Side-chain replacements in a minibinder against a gp16 family protein

The target was a gp16 family protein from Neisseriaceae, or possibly one domain of it.

Target sequence: MNKHNRNSMIAKIKIGQQQLCIEDSAYRALLVRLTGKSTCTQMNQDELECVIREMCRLGFKPTKPKRYAKPNHRKSNTVMMDKVAALLADNKLPWNYAHKLAKHMFGVDRVQWLNDWHLHKLIAALQIHADRIYEEHEPCHSKV

Starting binder, 63 residues: SQEEELRSQKEAIQKFFNFLLEEMGLSTEEAIIQAYRFAKENEFSEISFLMMVRDHMEYLASQ

Structure prediction before any mutation:
Amino acid sequence: MNKHNRNSMIAKIKIGQQQLCIEDSAYRALLVRLTGKSTCTQMNQDELECVIREMCRLGFKPTKPKRYAKPNHRKSNTVMMDKVAALLADNKLPWNYAHKLAKHMFGVDRVQWLNDWHLHKLIAALQIHADRIYEEHEPCHSKV
Amino acid sequence: SQEEELRSQKEAIQKFFNFLLEEMGLSTEEAIIQAYRFAKENEFSEISFLMMVRDHMEYLASQ
Repeated sequence: MNKHNRNSMIAKIKIGQQQLCIEDSAYRALLVRLTGKSTCTQMNQDELECVIREMCRLGFKPTKPKRYAKPNHRKSNTVMMDKVAALLADNKLPWNYAHKLAKHMFGVDRVQWLNDWHLHKLIAALQIHADRIYEEHEPCHSKV
Repeated sequence: SQEEELRSQKEAIQKFFNFLLEEMGLSTEEAIIQAYRFAKENEFSEISFLMMVRDHMEYLASQ
């Protein structure tokens, strides 16, 4: 596979925190106690392994490595809506801009009515082409 | 390389995101919020986070 699993170890540690139900303050105290550092970004590989080993001692059960595609879990447009809100705020754009973009791209009048696939495309457009849509007033085809 | 680091960060974010969905039973909404916080907490690139979101949406579209 790859030889540089540092970021994978950081993910495992976060997973361990969640599995063990360790609240954030206790988690930070655990990291400091084991390594003297409060964040994984400051740790070398040996320190990350130390944290993982201690979490295993506390009951963390690492899952087998998985090569699965991303899980098929369509639940919420609200988190994607929060990301849309963040992108709009960062670019000083109003919500009506996002609604017009959704209407232009997919024929949907409201961003909150987009399915996950359309919402993904909208987010990508906001990242790359946001100001172009605001200047173009071309109606999109209705696709529902 | 920088491209390899972005991919490595994206894969880490993906791993945590998948765990939240598959094992914790979070909604996509909740999992995205937690994955974003995880990425910020570890100073992972916003590009890597957005790549993870894009890949998840493409996966959903392919179902």

All structures and effects on binding were inferred from computer predictions, and none was measured.

The first design carried Leu60Ile in the binder's third helix, where the leucine had only grazed target Asn72. The variant's predicted binding paralleled that of the starting binder, which remained the running best. The binder shifted and its Glu41 gained a salt bridge to target Arg28, but the isoleucine found no lasting partner. The position was probably too peripheral for the side chain's branching to matter.

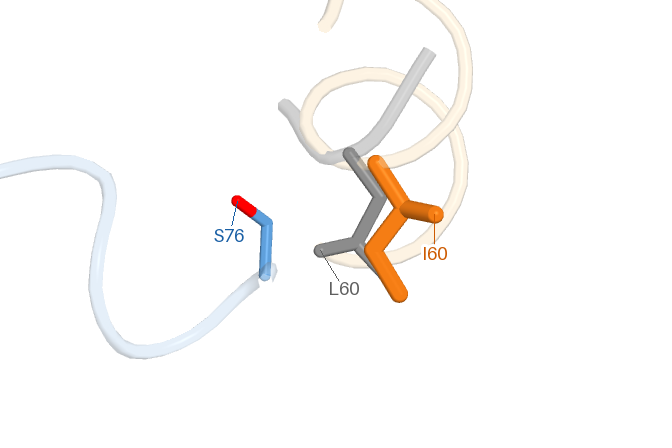
Leu60Ile near target Ser76, with the old side chain in gray, the new one in orange and target residues in blue. These views use one predicted model apiece and draw its polar contacts as dashes; only those that persist from model to model count as bonds in the text.

Lys15Met and Phe16Trp came together in the binder's first helix. The lysine had lain against target Ala11 and Ile15, and the phenylalanine against target Lys14, Ile15 and Gln18. With both in place, predicted binding rose, and this became the running best. The new residues kept the same partners, while a shift in pose brought binder Asn18 against target Tyr68 and binder Met24 against target Gln18. Methionine plausibly suited a nonpolar patch better than lysine, and tryptophan offered a broader ring, but neither could be credited alone.

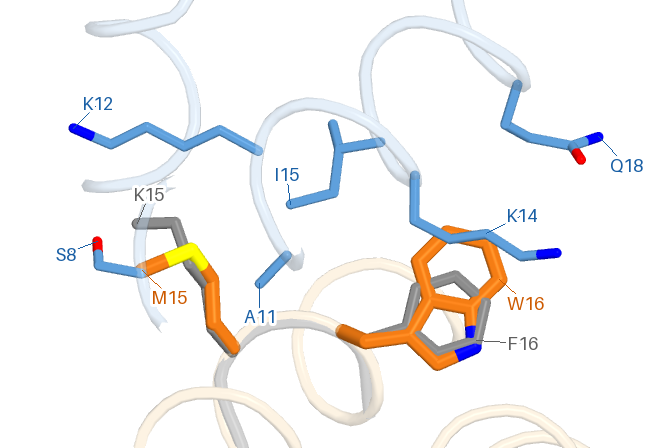
Lys15Met and Phe16Trp beside target Ala11, Lys14, Ile15 and Gln18.

Gln63Glu changed the binder's C-terminal residue, which had rested on target Trp113. Predicted binding was flat against the running best, and the replacement was not kept. The glutamate held no regular contact, and the shifted pose again paired binder Glu41 with target Arg28. Either the terminal contact had been worth little or the salt bridge made up for it.

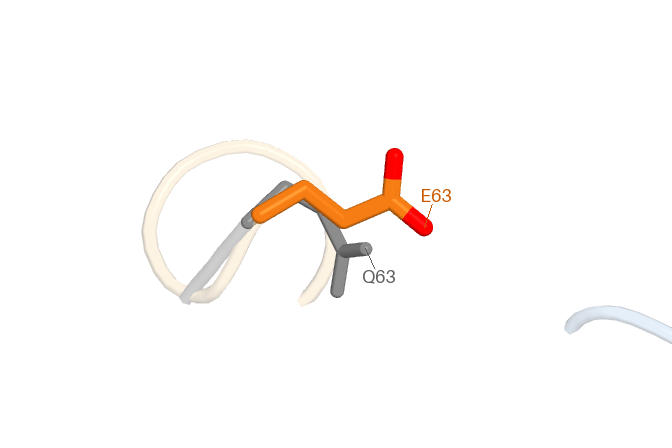
Gln63Glu, with no target residue near enough to be drawn.

Phe19Leu altered a first-helix residue that had spanned target Ile15, Gln18 and Gln19. This variant was predicted to underperform the running best by a wide margin. Leucine reached only Ile15, and as the binder moved, its Asn18 left target Tyr68, although the bridge to target Arg28 appeared once more. Being hydrophobic was apparently not enough here, and the reach of the ring was the likely missing ingredient.

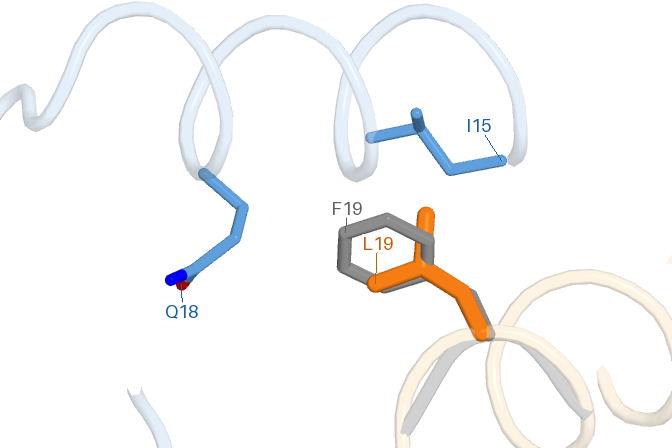
Phe19Leu beside target Ile15 and Gln18.

Ser8Lys replaced a binder serine that had nestled against target His4, hydrogen bonding to its backbone and side chain as well as to target Asn7. With lysine in place, predicted binding fell steeply. The binder could no longer be placed reliably, so there were no new contacts to interpret. A long, charged side chain probably could not reproduce the serine's close-range hydrogen bonds.

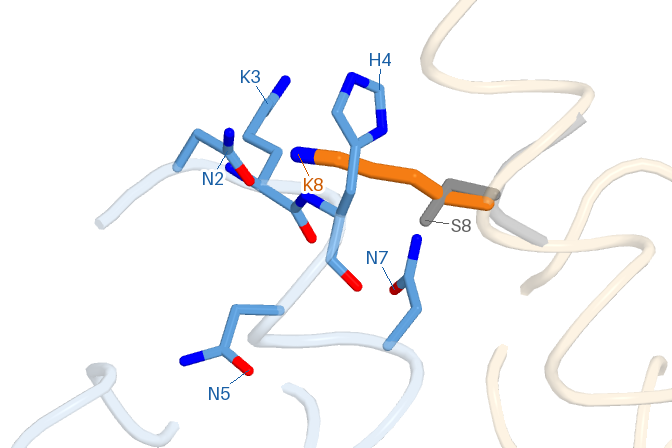
Ser8Lys laid onto the earlier pose, near target His4, Asn5 and Asn7.

Glu5Arg reversed the charge of a binder residue, one turn earlier, that had hydrogen bonded to target Asn7. Predicted binding was down against the running best. Arginine made no consistent contact, the pose changed, and binder Asn18 lost target Tyr68. The likely costs were the loss of a hydrogen-bond acceptor and the addition of positive charge near an already basic stretch of the target.

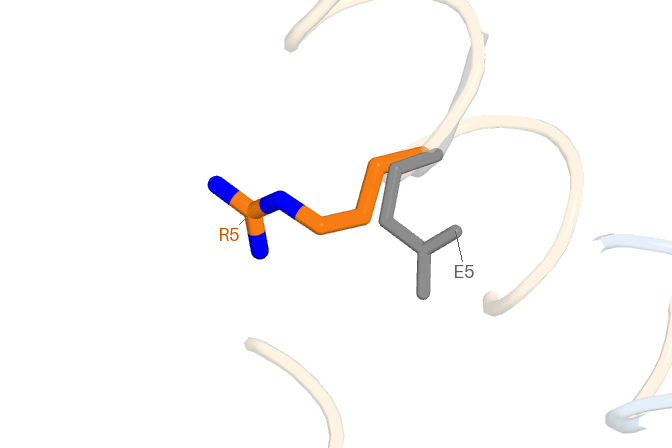
Glu5Arg, with no target residue within drawing range.

Asn42Lys lay in the binder's second helix, where the asparagine had leaned on target Ile10. The variant's modelled binding fell far short of the running best, and no trustworthy arrangement of the complex emerged. One modest contact hardly explained so large a loss, though lysine may have been too long for the space or unwelcome near target Lys14.

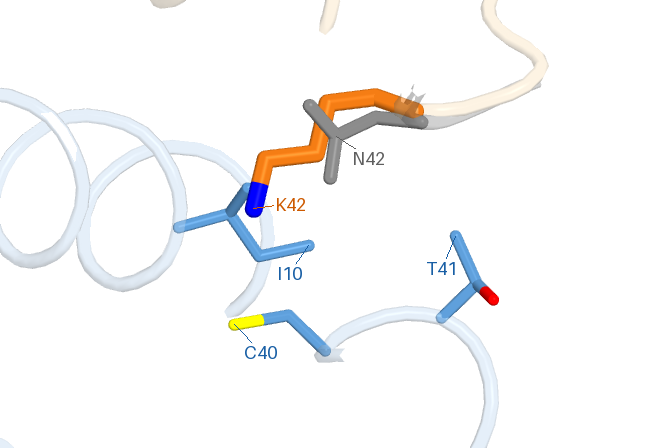
Asn42Lys laid onto the earlier pose, beside target Ile10, Cys40 and Thr41.

Asn18Leu changed the first-helix residue that had been touching Tyr68, in a target loop. With leucine there, predicted binding rose, and the replacement joined Met15 and Trp16 in the running best. Leucine kept the tyrosine contact, and the adjusted pose added binder His56 against the same tyrosine and binder Met15 against target Ser8. A compact nonpolar side chain probably suited the aromatic ring better than an amide, which is costly to strip of water.

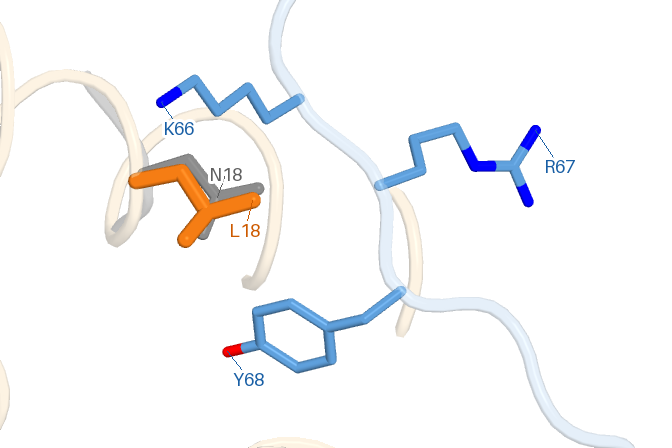
Asn18Leu beside target Lys66, Arg67 and Tyr68.

Trp16Glu exchanged the binder's ring against target Lys14, Ile15 and Gln18 for an acid. Predicted binding was far down against the running best, and the model could not settle on a placement for the binder. Glutamate might in principle have paired with Lys14, but both phenylalanine and tryptophan had been accommodated here, suggesting that the site needed broad cover for the isoleucine and the aliphatic parts of its neighbours.

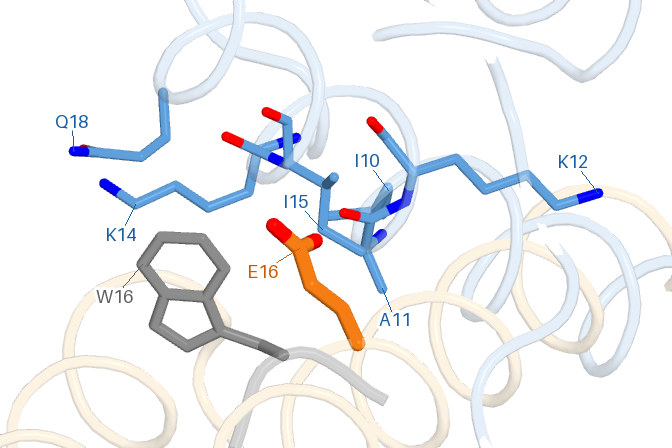
Trp16Glu laid onto the earlier pose, near target Lys14, Ile15 and Gln18.

Glu58Asp shortened a third-helix side chain that had no regular partner on the target. The variant's predicted binding matched the running best, which stayed unchanged. The pose moved, but aspartate also stayed clear of the target, and keeping the same charge away from the interface presumably changed little.

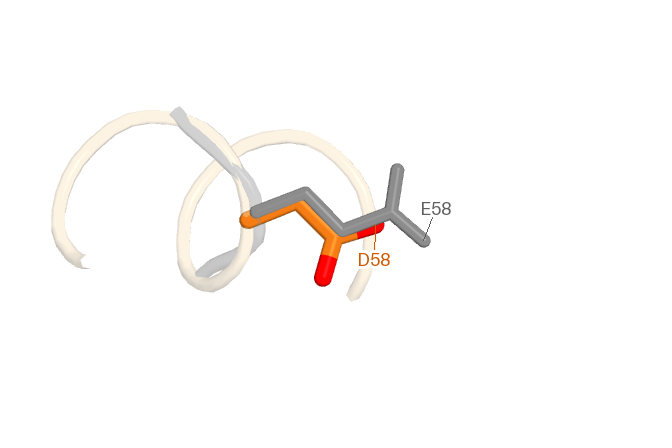
Glu58Asp, with no target residue close enough to show.

Ser8Gln was combined with Arg54Asp. Binder Ser8 had hydrogen bonded to target Asn7 and the backbone of target His4, while binder Arg54, in the third helix, had formed a salt bridge with target Asp82. With this pair in place, predicted binding dropped sharply. Glutamine still touched His4 but made neither hydrogen bond, and the aspartate paired with target Lys121. In the altered pose, binder Thr28 met target His120, and binder Glu29 met target Met80 and Lys83. The loss echoed Ser8Lys and fitted a need for a small residue at position 8, but the charge reversal could also have been responsible.

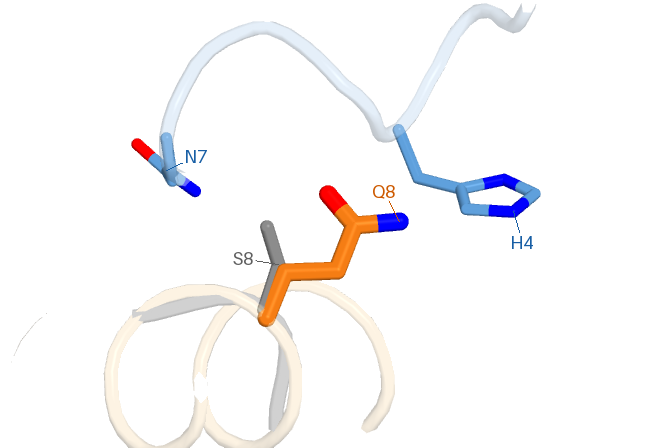
Ser8Gln beside target His4 and Asn7.

Phe38Glu replaced a second-helix ring that had covered target Ile10, Ala11 and Lys14. The variant was predicted to bind far less well than the running best. Glutamate touched only Lys14, and as the binder shifted, its Glu41 lost a salt bridge to that lysine and its Met24 left target Gln18. As at position 16, an acid near the lysine seemed a poor trade for hydrophobic packing.

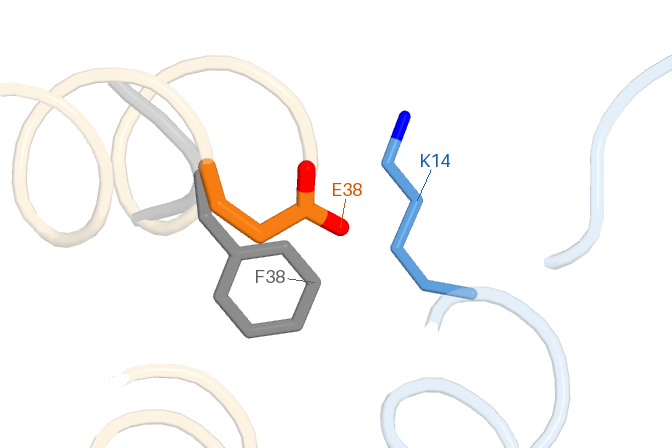
Phe38Glu beside target Lys14.

Gln14Glu put a charge on a first-helix residue that had rested against target Tyr68. Predicted binding was up against the running best, and the glutamate was carried forward. It hydrogen bonded to the tyrosine, and the surroundings rearranged: binder Glu11 formed a salt bridge with target Lys92, binder Leu18 extended to target Pro65 and Arg67, and binder His56 and Tyr59 left Tyr68. The gain may have come from this reseating as a whole rather than from any single bond.

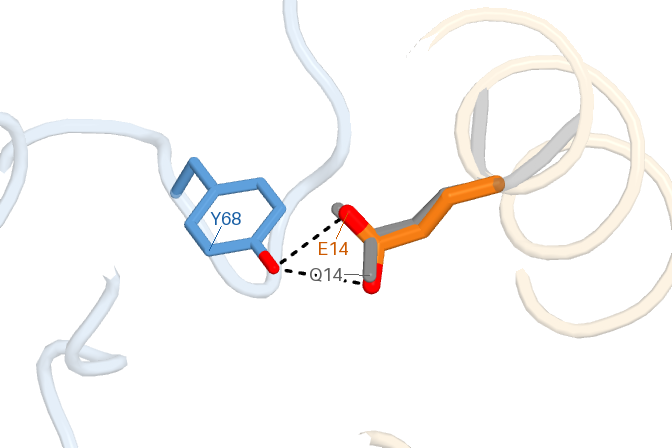
Gln14Glu beside target Tyr68.

Tyr59Ile changed a third-helix residue that now lay against target Arg67, Pro94 and Asn96. The variant's predicted binding underperformed the running best. Isoleucine kept no stable contact, and the shifted binder lost both the bridge from its Glu11 to target Lys92 and the hold of its Leu18 on target Pro65 and Arg67. The tyrosine's long, flat side chain had probably helped to brace this arrangement.

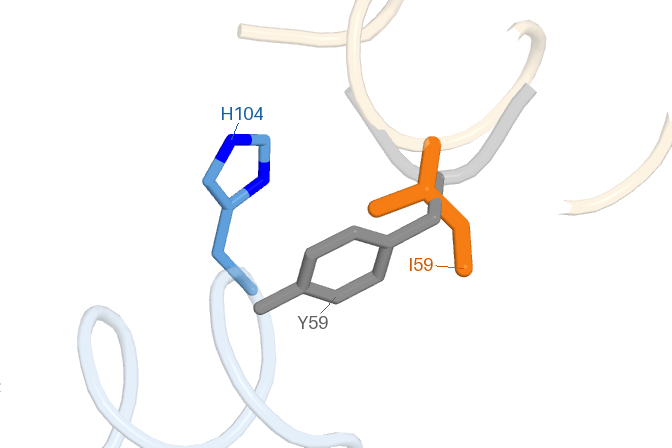
Tyr59Ile near target His104.

Glu14Ala cut back the binder glutamate that had hydrogen bonded to target Tyr68. With alanine in place, predicted binding stayed level, and the running best kept its glutamate. Alanine made no lasting contact, but the pose held and binder Glu4 came against target His4. The hydrogen bond therefore looked dispensable. Removing the glutamine may have been what mattered earlier, though the contacts did not settle this.

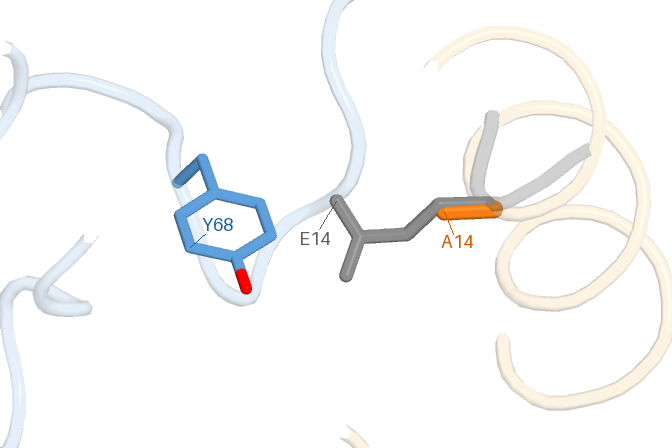
Glu14Ala near target Tyr68.

Phe44Thr lay in the loop after the binder's second helix, where the ring had sat against target Asn7 and Ile10. Predicted binding was sharply down against the running best. Threonine merely brushed Asn7 and the binder moved. Its Met15 gained target Lys12, but its Glu5 and Ser8 lost their hydrogen bonds to target Asn7, and its Glu41 parted from target Lys14. The ring seemed to have held neighbouring polar contacts in register.

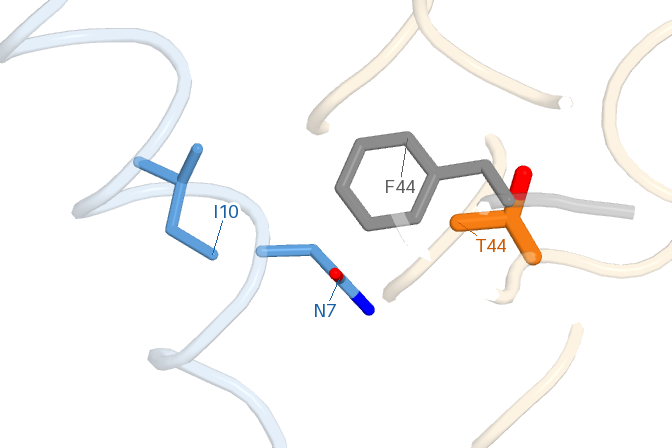
Phe44Thr beside target Asn7 and Ile10.

Leu18Phe enlarged the binder residue lying against target Pro65, Arg67 and Tyr68. The variant was expected to bind less well than the running best. Phenylalanine touched target Lys66 and Tyr68, and the new pose brought binder Met15 to target Pro65 and binder His56 into a hydrogen bond with target Tyr68. However, binder Glu22 lost target Pro65 and its hydrogen bond to the Lys66 backbone, and binder Glu11 lost target Lys92. Since leucine had also beaten asparagine, the site appeared to prefer a nonpolar residue of moderate size.

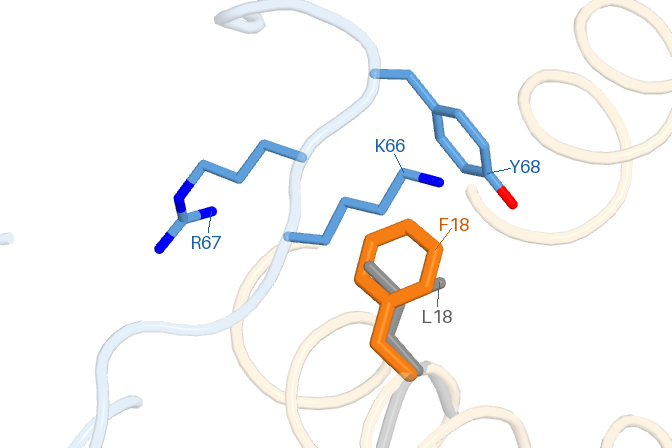
Leu18Phe beside target Lys66, Arg67 and Tyr68.

Glu14Pro was paired with Gln63Lys. Binder Glu14 had hydrogen bonded to target Tyr68, whereas binder Gln63 had only skimmed target Asn96. With both in place, predicted binding fell drastically, and no dependable model of the complex resulted. Because alanine had been tolerated at position 14, proline's disruption of the helical backbone was a likelier cause than the missing side-chain bond, although the lysine's share could not be separated.

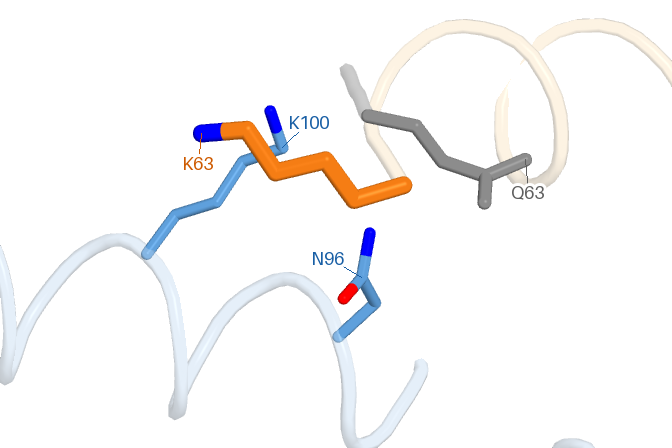
Gln63Lys laid onto the earlier pose, near target Asn96 and Lys100.

The best design overall carried Gln14Glu, Lys15Met, Phe16Trp and Asn18Leu, all in the first helix. Its interface was modelled with confidence, and its predicted binding was far better than that of the starting binder.

Final sequence: SQEEELRSQKEAIEMWFLFLLEEMGLSTEEAIIQAYRFAKENEFSEISFLMMVRDHMEYLASQ

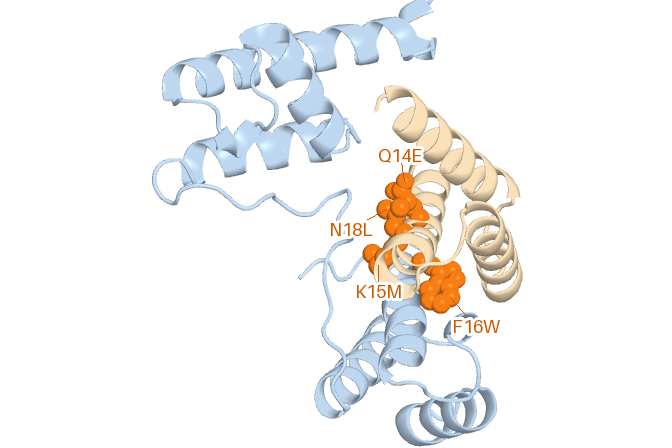
The final complex, with the target in pale blue, the binder in pale orange and the side chains that differ from the start as orange spheres.

Above all, the predictions favored aromatic cover for the target helix running from Asn7 to Gln19. Binder Trp16, Phe19, Phe38 and Phe44 supplied it, with Met15 alongside, and each smaller or polar substitute tried for those rings was very costly, even an acid next to target Lys14. Around this core they favored polar partners, with binder Glu5 and a small Ser8 at target Asn7, and binder Glu41 at target Lys14 and Arg28.

Along the target loop from Pro65 to Tyr68, the predictions favored a medium-sized hydrophobe at binder position 18 and tyrosine at 59, accompanied by binder Glu22 on the loop's backbone and binder Glu11 at target Lys92. Binder position 14 accepted glutamate or alanine, and conservative replacements at 58, 60 and 63 made little difference. The things to avoid were long, positive side chains at binder positions 5, 8 and 42, extra bulk at 18, and probably proline within the first helix.